Scientist: The target is a PRC-barrel domain-containing protein from unclassified Candidatus Epulonipiscium.

Target sequence: MRMGSMHRKEVINILNGVKLGYICDAEVESSTGHVTALVVPGPAKVMGIFGREYEWVIPWENIRQIGKDTILVEVPDNEQPRR

Starting nanobody, numbered sequentially along the chain: QVQLVESGGGLVQAGGSLRLSCGASGTIGPILAMGWYRQASGKQRELVASISDRGLTYYADSVKGRFTISRDNAKNTVYLQMNSLKPEDTAVYYCKALISEEDDYPDYWGQGTQVTVSS

Here is the predicted structure of the unmutated complex.
Amino acid sequence: MRMGSMHRKEVINILNGVKLGYICDAEVESSTGHVTALVVPGPAKVMGIFGREYEWVIPWENIRQIGKDTILVEVPDNEQPRR
Amino acid sequence: QVQLVESGGGLVQAGGSLRLSCGASGTIGPILAMGWYRQASGKQRELVASISDRGLTYYADSVKGRFTISRDNAKNTVYLQMNSLKPEDTAVYYCKALISEEDDYPDYWGQGTQVTVSS
Repeated sequence: MRMGSMHRKEVINILNGVKLGYICDAEVESSTGHVTALVVPGPAKVMGIFGREYEWVIPWENIRQIGKDTILVEVPDNEQPRR
Repeated sequence: QVQLVESGGGLVQAGGSLRLSCGASGTIGPILAMGWYRQASGKQRELVASISDRGLTYYADSVKGRFTISRDNAKNTVYLQMNSLKPEDTAVYYCKALISEEDDYPDYWGQGTQVTVSS
């Protein structure tokens, strides 16, 4: 599966059913080349101003399943998105 | 062909307690999460509590501190301990399971159990 195909899949938190959105980036460990996290952007700032108020950084170990149309992740209730 | 069977509903006075159970049976792949939803008459179904196979929990704000979800992985069973019940908790409570499947990840639902809290 190519990383580019993941942009078409919707990320859903299995704990609360919240649709987090679509993958926009990945974090990679530079010494190994391994993907360590996937990044899902938060909503755009008000009135289409550039940038995002926050983003979700989902560690690779919290990705529970990659399906045809969805990516199922586990985001703890006390987890906050990264600014 | 997965079946979810809820039990433990009933009529209880305000301030009382009930414990709901939901068991999963049939040909079952890994269960990633189980949880409880409720639907009061004339309202949309809402998530009450859920628990993942790793034991992480979620609670709706309206039930935090009063309800406790737990899971027995060996029996594929989830429980909802409901304390300090209020008339506003009156609803049909549905068990839900998210099961890992090859093509997609369908939600499986139980038939529901009625909880009625009298004032």

All structures and binding outcomes here are computed predictions, not measurements.

Had the binder carried p.Ser50Tyr and p.Thr57Val, would it be predicted to hold the target more firmly?

Colleague: No, far less firmly, and the model cannot place it reliably. In CDR2, Ser50 hydrogen-bonds to the backbone of target Leu15, while Thr57 only grazes the target. Tyrosine may be too bulky so near that backbone, though the swaps aren't separated. The starting design remains the template, our best so far.

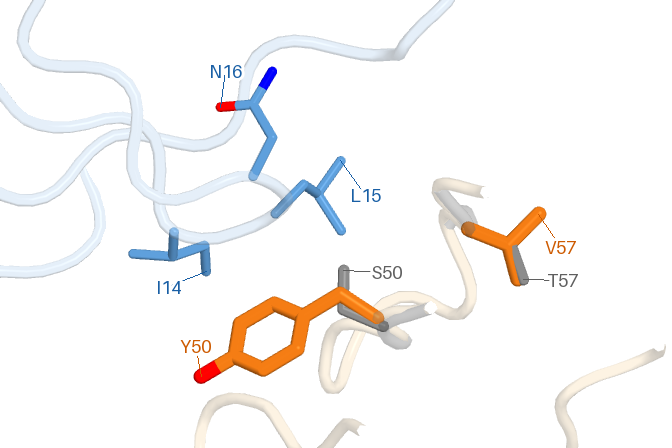
Swaps p.Ser50Tyr and p.Thr57Val laid onto the earlier pose near target Ile14, Leu15 and Asn16, with old side chains gray, new ones orange and target residues blue. In every panel, a dashed line is a polar contact in that particular model; the text counts only contacts that most of the models share.

Scientist: If you tried p.Asp53Asn with p.Tyr58Leu, what would you anticipate?

Colleague: Essentially no predicted change, so the template stays. In CDR2, Asn53 trades a salt bridge with target Arg64 for a hydrogen bond, but also removes a negative charge near target Glu74, which may compensate. Leu58 keeps tyrosine's contacts with target Leu15 and Asp77, though not Asn16.

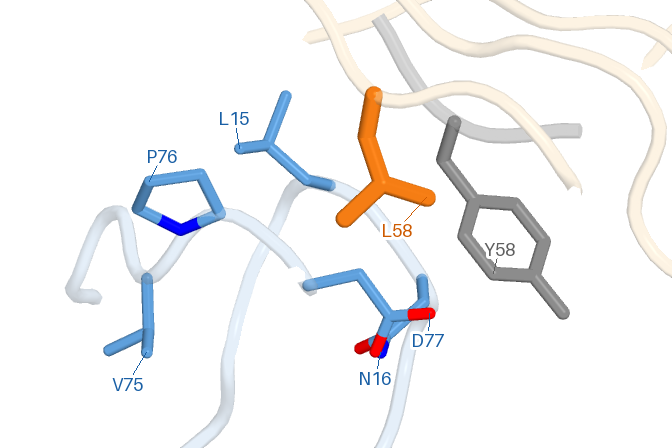
The p.Tyr58Leu swap beside target Leu15, Asn16 and Asp77.

Scientist: Explain what p.Leu32Asn, p.Ser50Thr and p.Tyr58Arg do to binding.

Colleague: They severely impair predicted binding, leaving no trustworthy pose, and are dropped. Leu32 in CDR1 only brushes the target, whereas Ser50 and Tyr58 both meet target Leu15. A branched threonine might crowd that spot, or charged arginine might suit it poorly, but no single swap can be blamed.

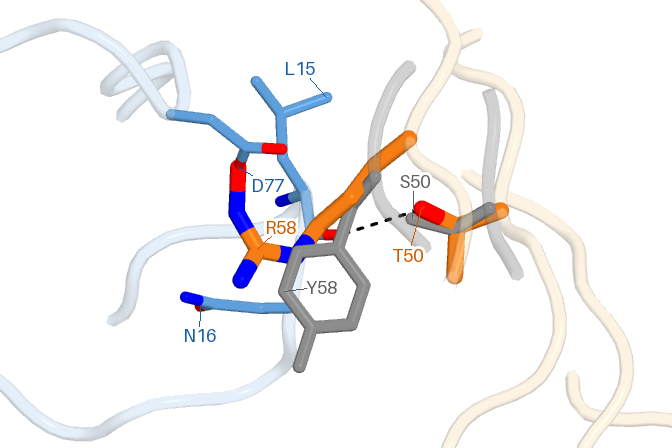
Swaps p.Tyr58Arg and p.Ser50Thr near target Leu15, Asn16 and Asp77.

Scientist: Would p.Leu56Thr with p.Asp104Ser give a firmer hold?

Colleague: No, the predicted hold is about as firm, and the template stays. In CDR2, Thr56 still rests against target Leu15 and Pro76, and its hydroxyl can now hydrogen-bond to Glu74. Binder Arg54 loses its salt bridge to that glutamate, perhaps cancelling the gain. Position 104 in CDR3 has no lasting contact either way.

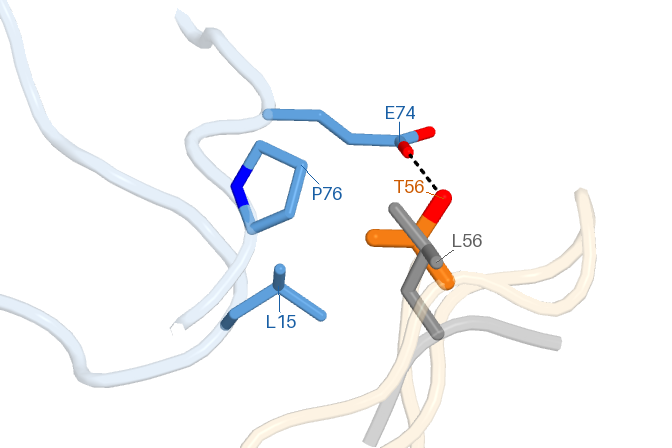
The p.Leu56Thr swap beside target Leu15, Glu74 and Pro76.

Scientist: What would you expect from p.Tyr58Leu, p.Leu98Met and p.Glu101Leu?

Colleague: A predicted improvement, making this mutant the template. Leu58 covers target Leu15, Asn16 and Asp77 as tyrosine did. In CDR3, Met98 takes over the contact with target Ile14, and position 101 still has no steady partner.

The differences lie nearby. Binder Tyr37 gains a hydrogen bond to the target's Asn16 backbone, and Thr57 pairs backbone to backbone with target Asp77. Binder Ser50 settles against Leu15 as Leu56 leaves it. The binder may seat better, though no swap earns the credit alone.

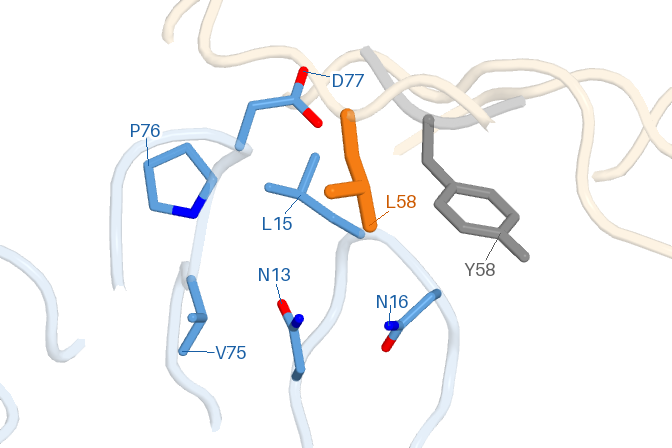
The p.Tyr58Leu swap among target Leu15, Asn16, Pro76 and Asp77.

Scientist: What do p.Thr57Trp, p.Leu58His and p.Met98Val do?

Colleague: They impair predicted binding and aren't kept. Trp57 loses the backbone pairing with target Asp77. His58 hydrogen-bonds to Asp77 but gives up target Leu15, and the shorter Val98 hardly reaches target Ile14. Binder Tyr37's bond also goes. One new polar contact apparently cannot repay the lost backbone bonds and nonpolar packing.

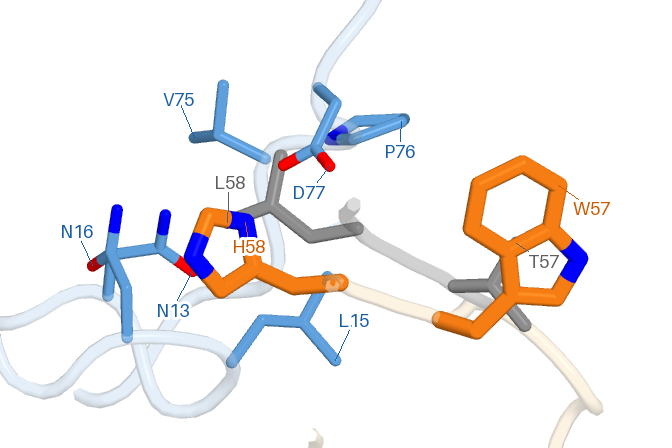
Swaps p.Leu58His and p.Thr57Trp near target Leu15, Asn16 and Asp77.

Scientist: With p.Leu56Ser and p.Ile99Val, would the binder hold more firmly?

Colleague: No, about as firmly in the prediction, so the template stands. Ser56 replaces leucine's packing against target Glu74 with a hydrogen bond and still touches Pro76, seemingly an even trade. Neither residue at CDR3 position 99 makes steady contact.

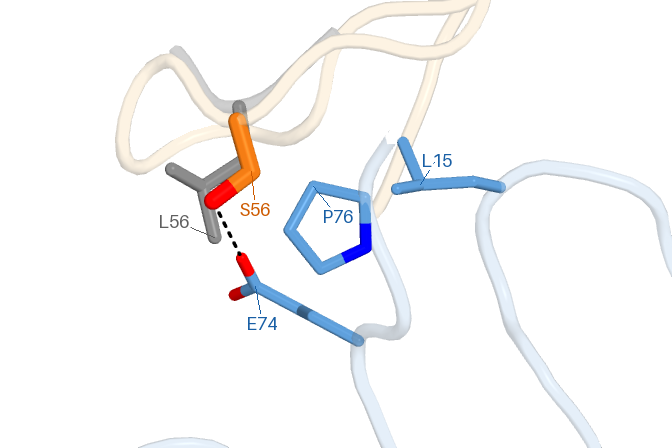
The p.Leu56Ser swap near target Leu15, Glu74 and Pro76.

Scientist: What would you anticipate from p.Leu58Phe, p.Met98Gln and p.Tyr105Lys?

Colleague: Essentially no predicted change, and none is kept. Phe58 retains leucine's contacts and adds target Pro76, while Gln98 still lies against target Ile14. In CDR3, Lys105 abandons tyrosine's contacts with target Gln65, Thr70 and Leu72. The extra packing and a new bond from binder Leu101's backbone to Gln65 may offset that loss.

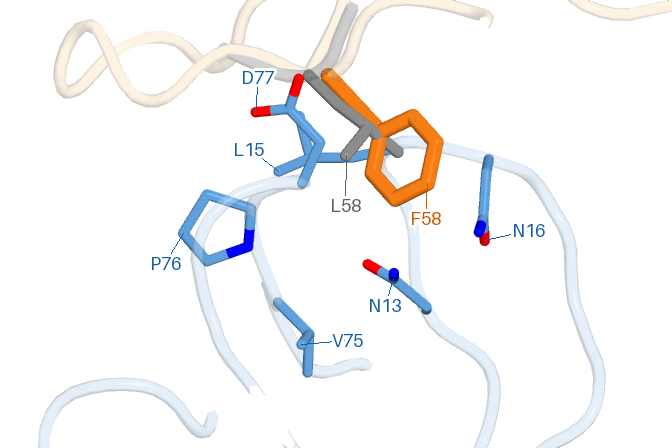
The p.Leu58Phe swap among target Leu15, Asn16, Pro76 and Asp77.

Scientist: Explain the effect of p.Ser50Phe with p.Tyr59Arg.

Colleague: They sharply impair predicted binding, so the template stays. Phe50 touches target Leu15 but cannot make serine's hydrogen bond. In CDR2, Arg59 keeps the backbone bond to target Asp77 and adds a salt bridge, while binder Lys64 loses its own bridge there. Binder Tyr105 also lets go of target Gln65. Every mutant replacing Ser50 has fared badly, suggesting a tight, polar site, although each carries other swaps.

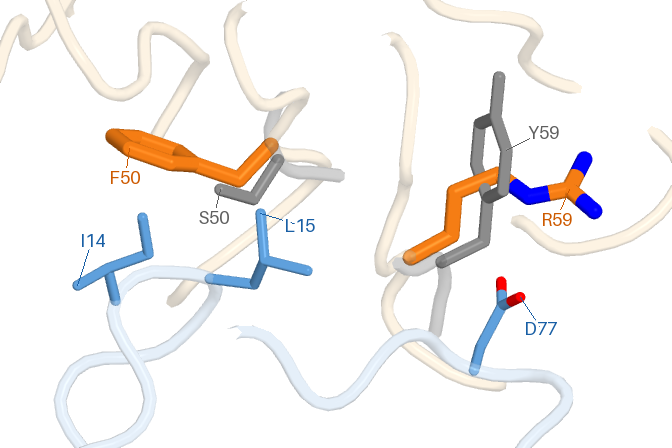
Swaps p.Ser50Phe and p.Tyr59Arg near target Ile14, Leu15 and Asp77.

Scientist: Had the binder carried p.Pro30Ile and p.Pro106Ala, would it grip more firmly?

Colleague: Yes, the predicted grip is firmer, and this becomes the template. Neither position, in CDR1 and CDR3 respectively, makes steady contact before or after. Yet binder Asp103 now pairs backbones with target Lys68, and Asp104's backbone bonds to target Gln65. Binder Tyr105 leaves Gln65 and gains target Ile12. Proline restricts a backbone, so removing one or both may let CDR3 fit better.

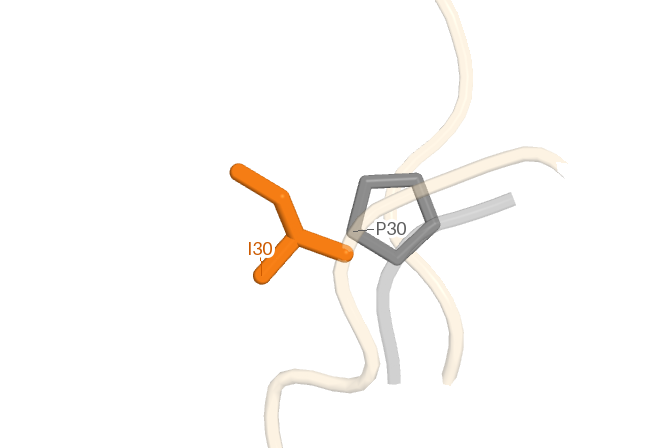
The p.Pro30Ile swap, with no target residue close enough to draw.

Scientist: What would you expect from p.Leu56Ser with p.Asp107Asn?

Colleague: An improvement in predicted binding, so both enter the template. Ser56 again hydrogen-bonds to target Glu74 and touches Pro76. Position 107 in CDR3 loses a negative charge but has no steady contact either way. The same serine swap made no difference with another partner on an earlier template, so the contacts don't explain this gain.

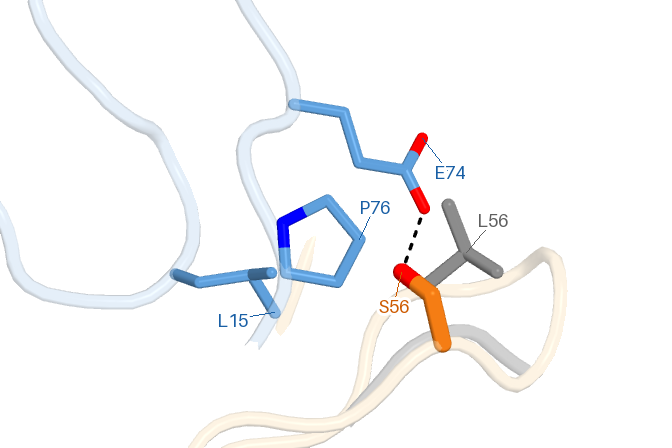
The p.Leu56Ser swap beside target Leu15, Glu74 and Pro76.

Scientist: What do p.Arg54Gln and p.Tyr105Trp do to binding?

Colleague: They impair it in the prediction and are discarded. In CDR2, Gln54 still leans on target Arg64 but loses arginine's salt bridge to Glu74 and its bond to the Glu61 backbone. Trp105 keeps target Ile12 and Leu72 and hydrogen-bonds to Thr70, while binder Leu101's backbone bond to target Gln65 disappears. Losing arginine's reach and charge is a plausible cause, but it isn't isolated.

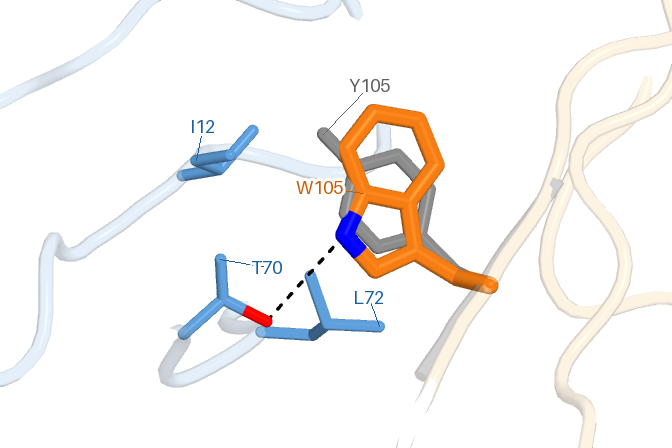
The p.Tyr105Trp swap beside target Ile12, Thr70 and Leu72.

Scientist: Would p.Tyr59Lys with p.Met98Leu tighten the hold?

Colleague: No, the modelled hold is about the same, and the template stays. Position 59 bonds to target Asp77 through its backbone, which lysine preserves. Leu98 meets target Ile14 as methionine does, so either nonpolar side chain seems to serve.

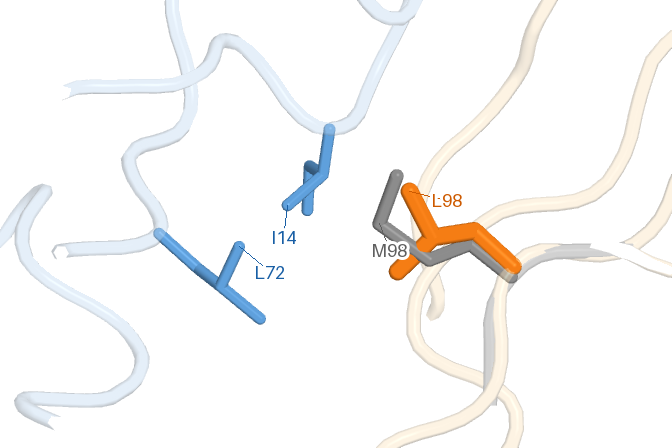
The p.Met98Leu swap near target Ile14 and Leu72.

Scientist: If you tried p.Ser100Ala and p.Asp103Glu, what would you anticipate?

Colleague: Essentially no predicted change, so neither is kept. In CDR3, Ala100 lacks the hydroxyl for serine's bond to target Gln65, and binder Leu101's backbone bond there also goes. Glu103 maintains the backbone pairing with target Lys68. Those two Gln65 bonds appear dispensable here.

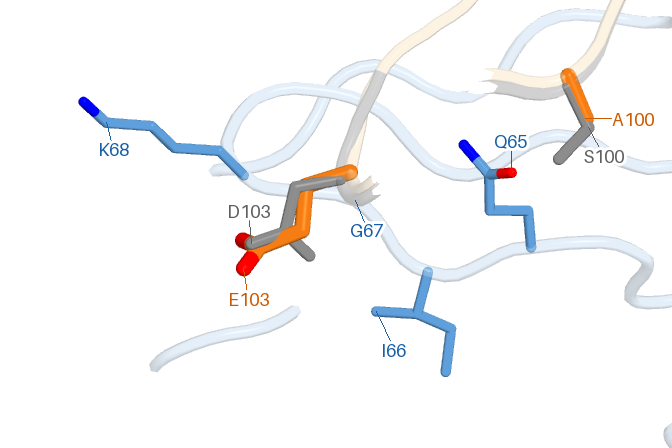
Swaps p.Asp103Glu and p.Ser100Ala near target Gln65 and Lys68.

Scientist: Explain what p.Ser52His and p.Ser100Leu do.

Colleague: They drastically impair predicted binding, with no dependable pose, and the template stands. Ser52 in CDR2 sits against target Glu74 and hydrogen-bonds to it, while Ser100 bonds to target Gln65. Since alanine is tolerated at 100, losing that hydroxyl is an unlikely explanation. Added bulk at either site, or the lost Glu74 bond, fits better.

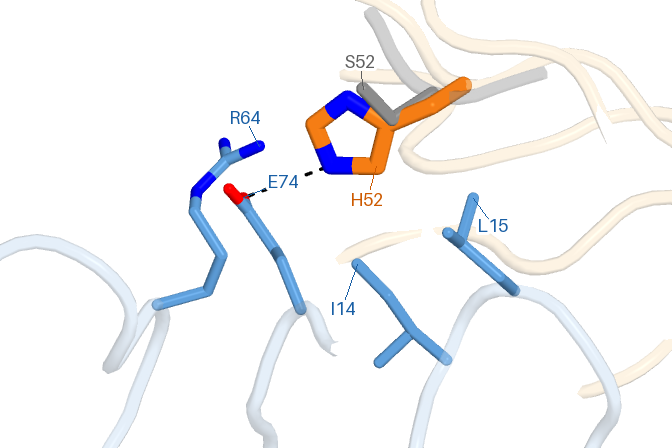
The p.Ser52His swap near target Leu15, Arg64 and Glu74.

Scientist: With p.Ile51Val and p.Asp103Gln, would the binder hold more firmly?

Colleague: No, it is predicted to hold about as firmly, and the template stays. Either residue at CDR2 position 51 only skims target Leu15. Gln103 keeps the backbone pairing with target Lys68, so a negative charge there seems unnecessary.

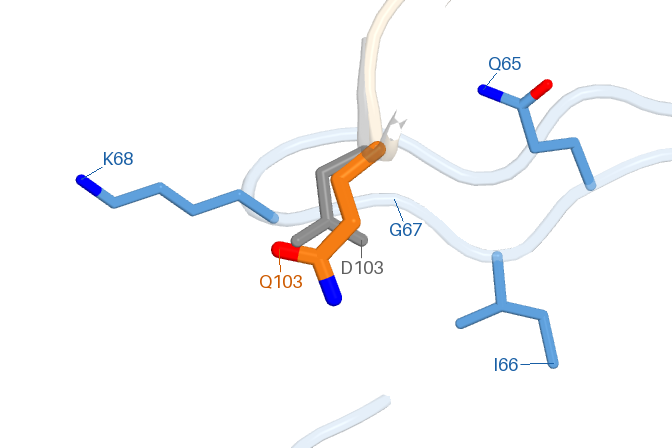
The p.Asp103Gln swap near target Gln65, Gly67 and Lys68.

Scientist: What would you expect from p.Tyr59Phe with p.Asp104Asn?

Colleague: Essentially no predicted change, leaving the template as it is. Phe59 still bonds to target Asp77 and Asn104 to target Gln65. Both use their backbones, which probably explains why these modest side-chain changes matter little.

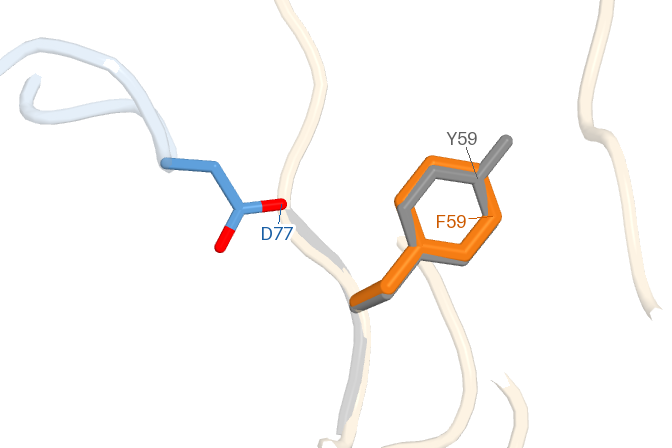
The p.Tyr59Phe swap beside target Asp77.

Scientist: Which design is best overall?

Colleague: The one carrying p.Pro30Ile, p.Leu56Ser, p.Tyr58Leu, p.Leu98Met, p.Glu101Leu, p.Pro106Ala and p.Asp107Asn. It is predicted to bind far better than the start, with moderate confidence in the interface.

Final sequence: QVQLVESGGGLVQAGGSLRLSCGASGTIGIILAMGWYRQASGKQRELVASISDRGSTLYADSVKGRFTISRDNAKNTVYLQMNSLKPEDTAVYYCKAMISLEDDYANYWGQGTQVTVSS

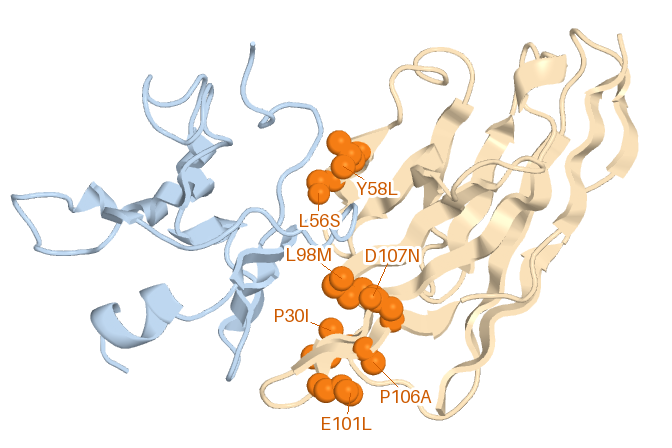
The final complex, with the target pale blue, the binder pale orange and side chains differing from the start as orange spheres.

Scientist: So what does this target want from a binder?

Colleague: The predictions favor a close-fitting CDR2, with small serines at binder positions 50 and 52 bonding to the target's Leu15 backbone and Glu74. Binder Arg54 reaches target Glu74 and Glu61, and serine suits position 56. Leucine or phenylalanine at 58 covers target Leu15, while methionine or leucine at 98 meets target Ile14. Binder Tyr105 rests on target Ile12, Thr70 and Leu72, though lysine is tolerated in one combination.

They also favor backbone hydrogen bonds, from binder 57 and 59 to target Asp77 and from CDR3 to target Gln65 and Lys68, the latter appearing once the prolines at 30 and 106 are replaced. Framework Tyr37 and Lys64 add support at target Asn16 and Asp77.

Because the swaps come in groups, the cautions are inferences: avoid enlarging binder positions 50, 52, 57 or 100, removing Arg54, putting histidine or arginine at 58, or shortening 98 to valine.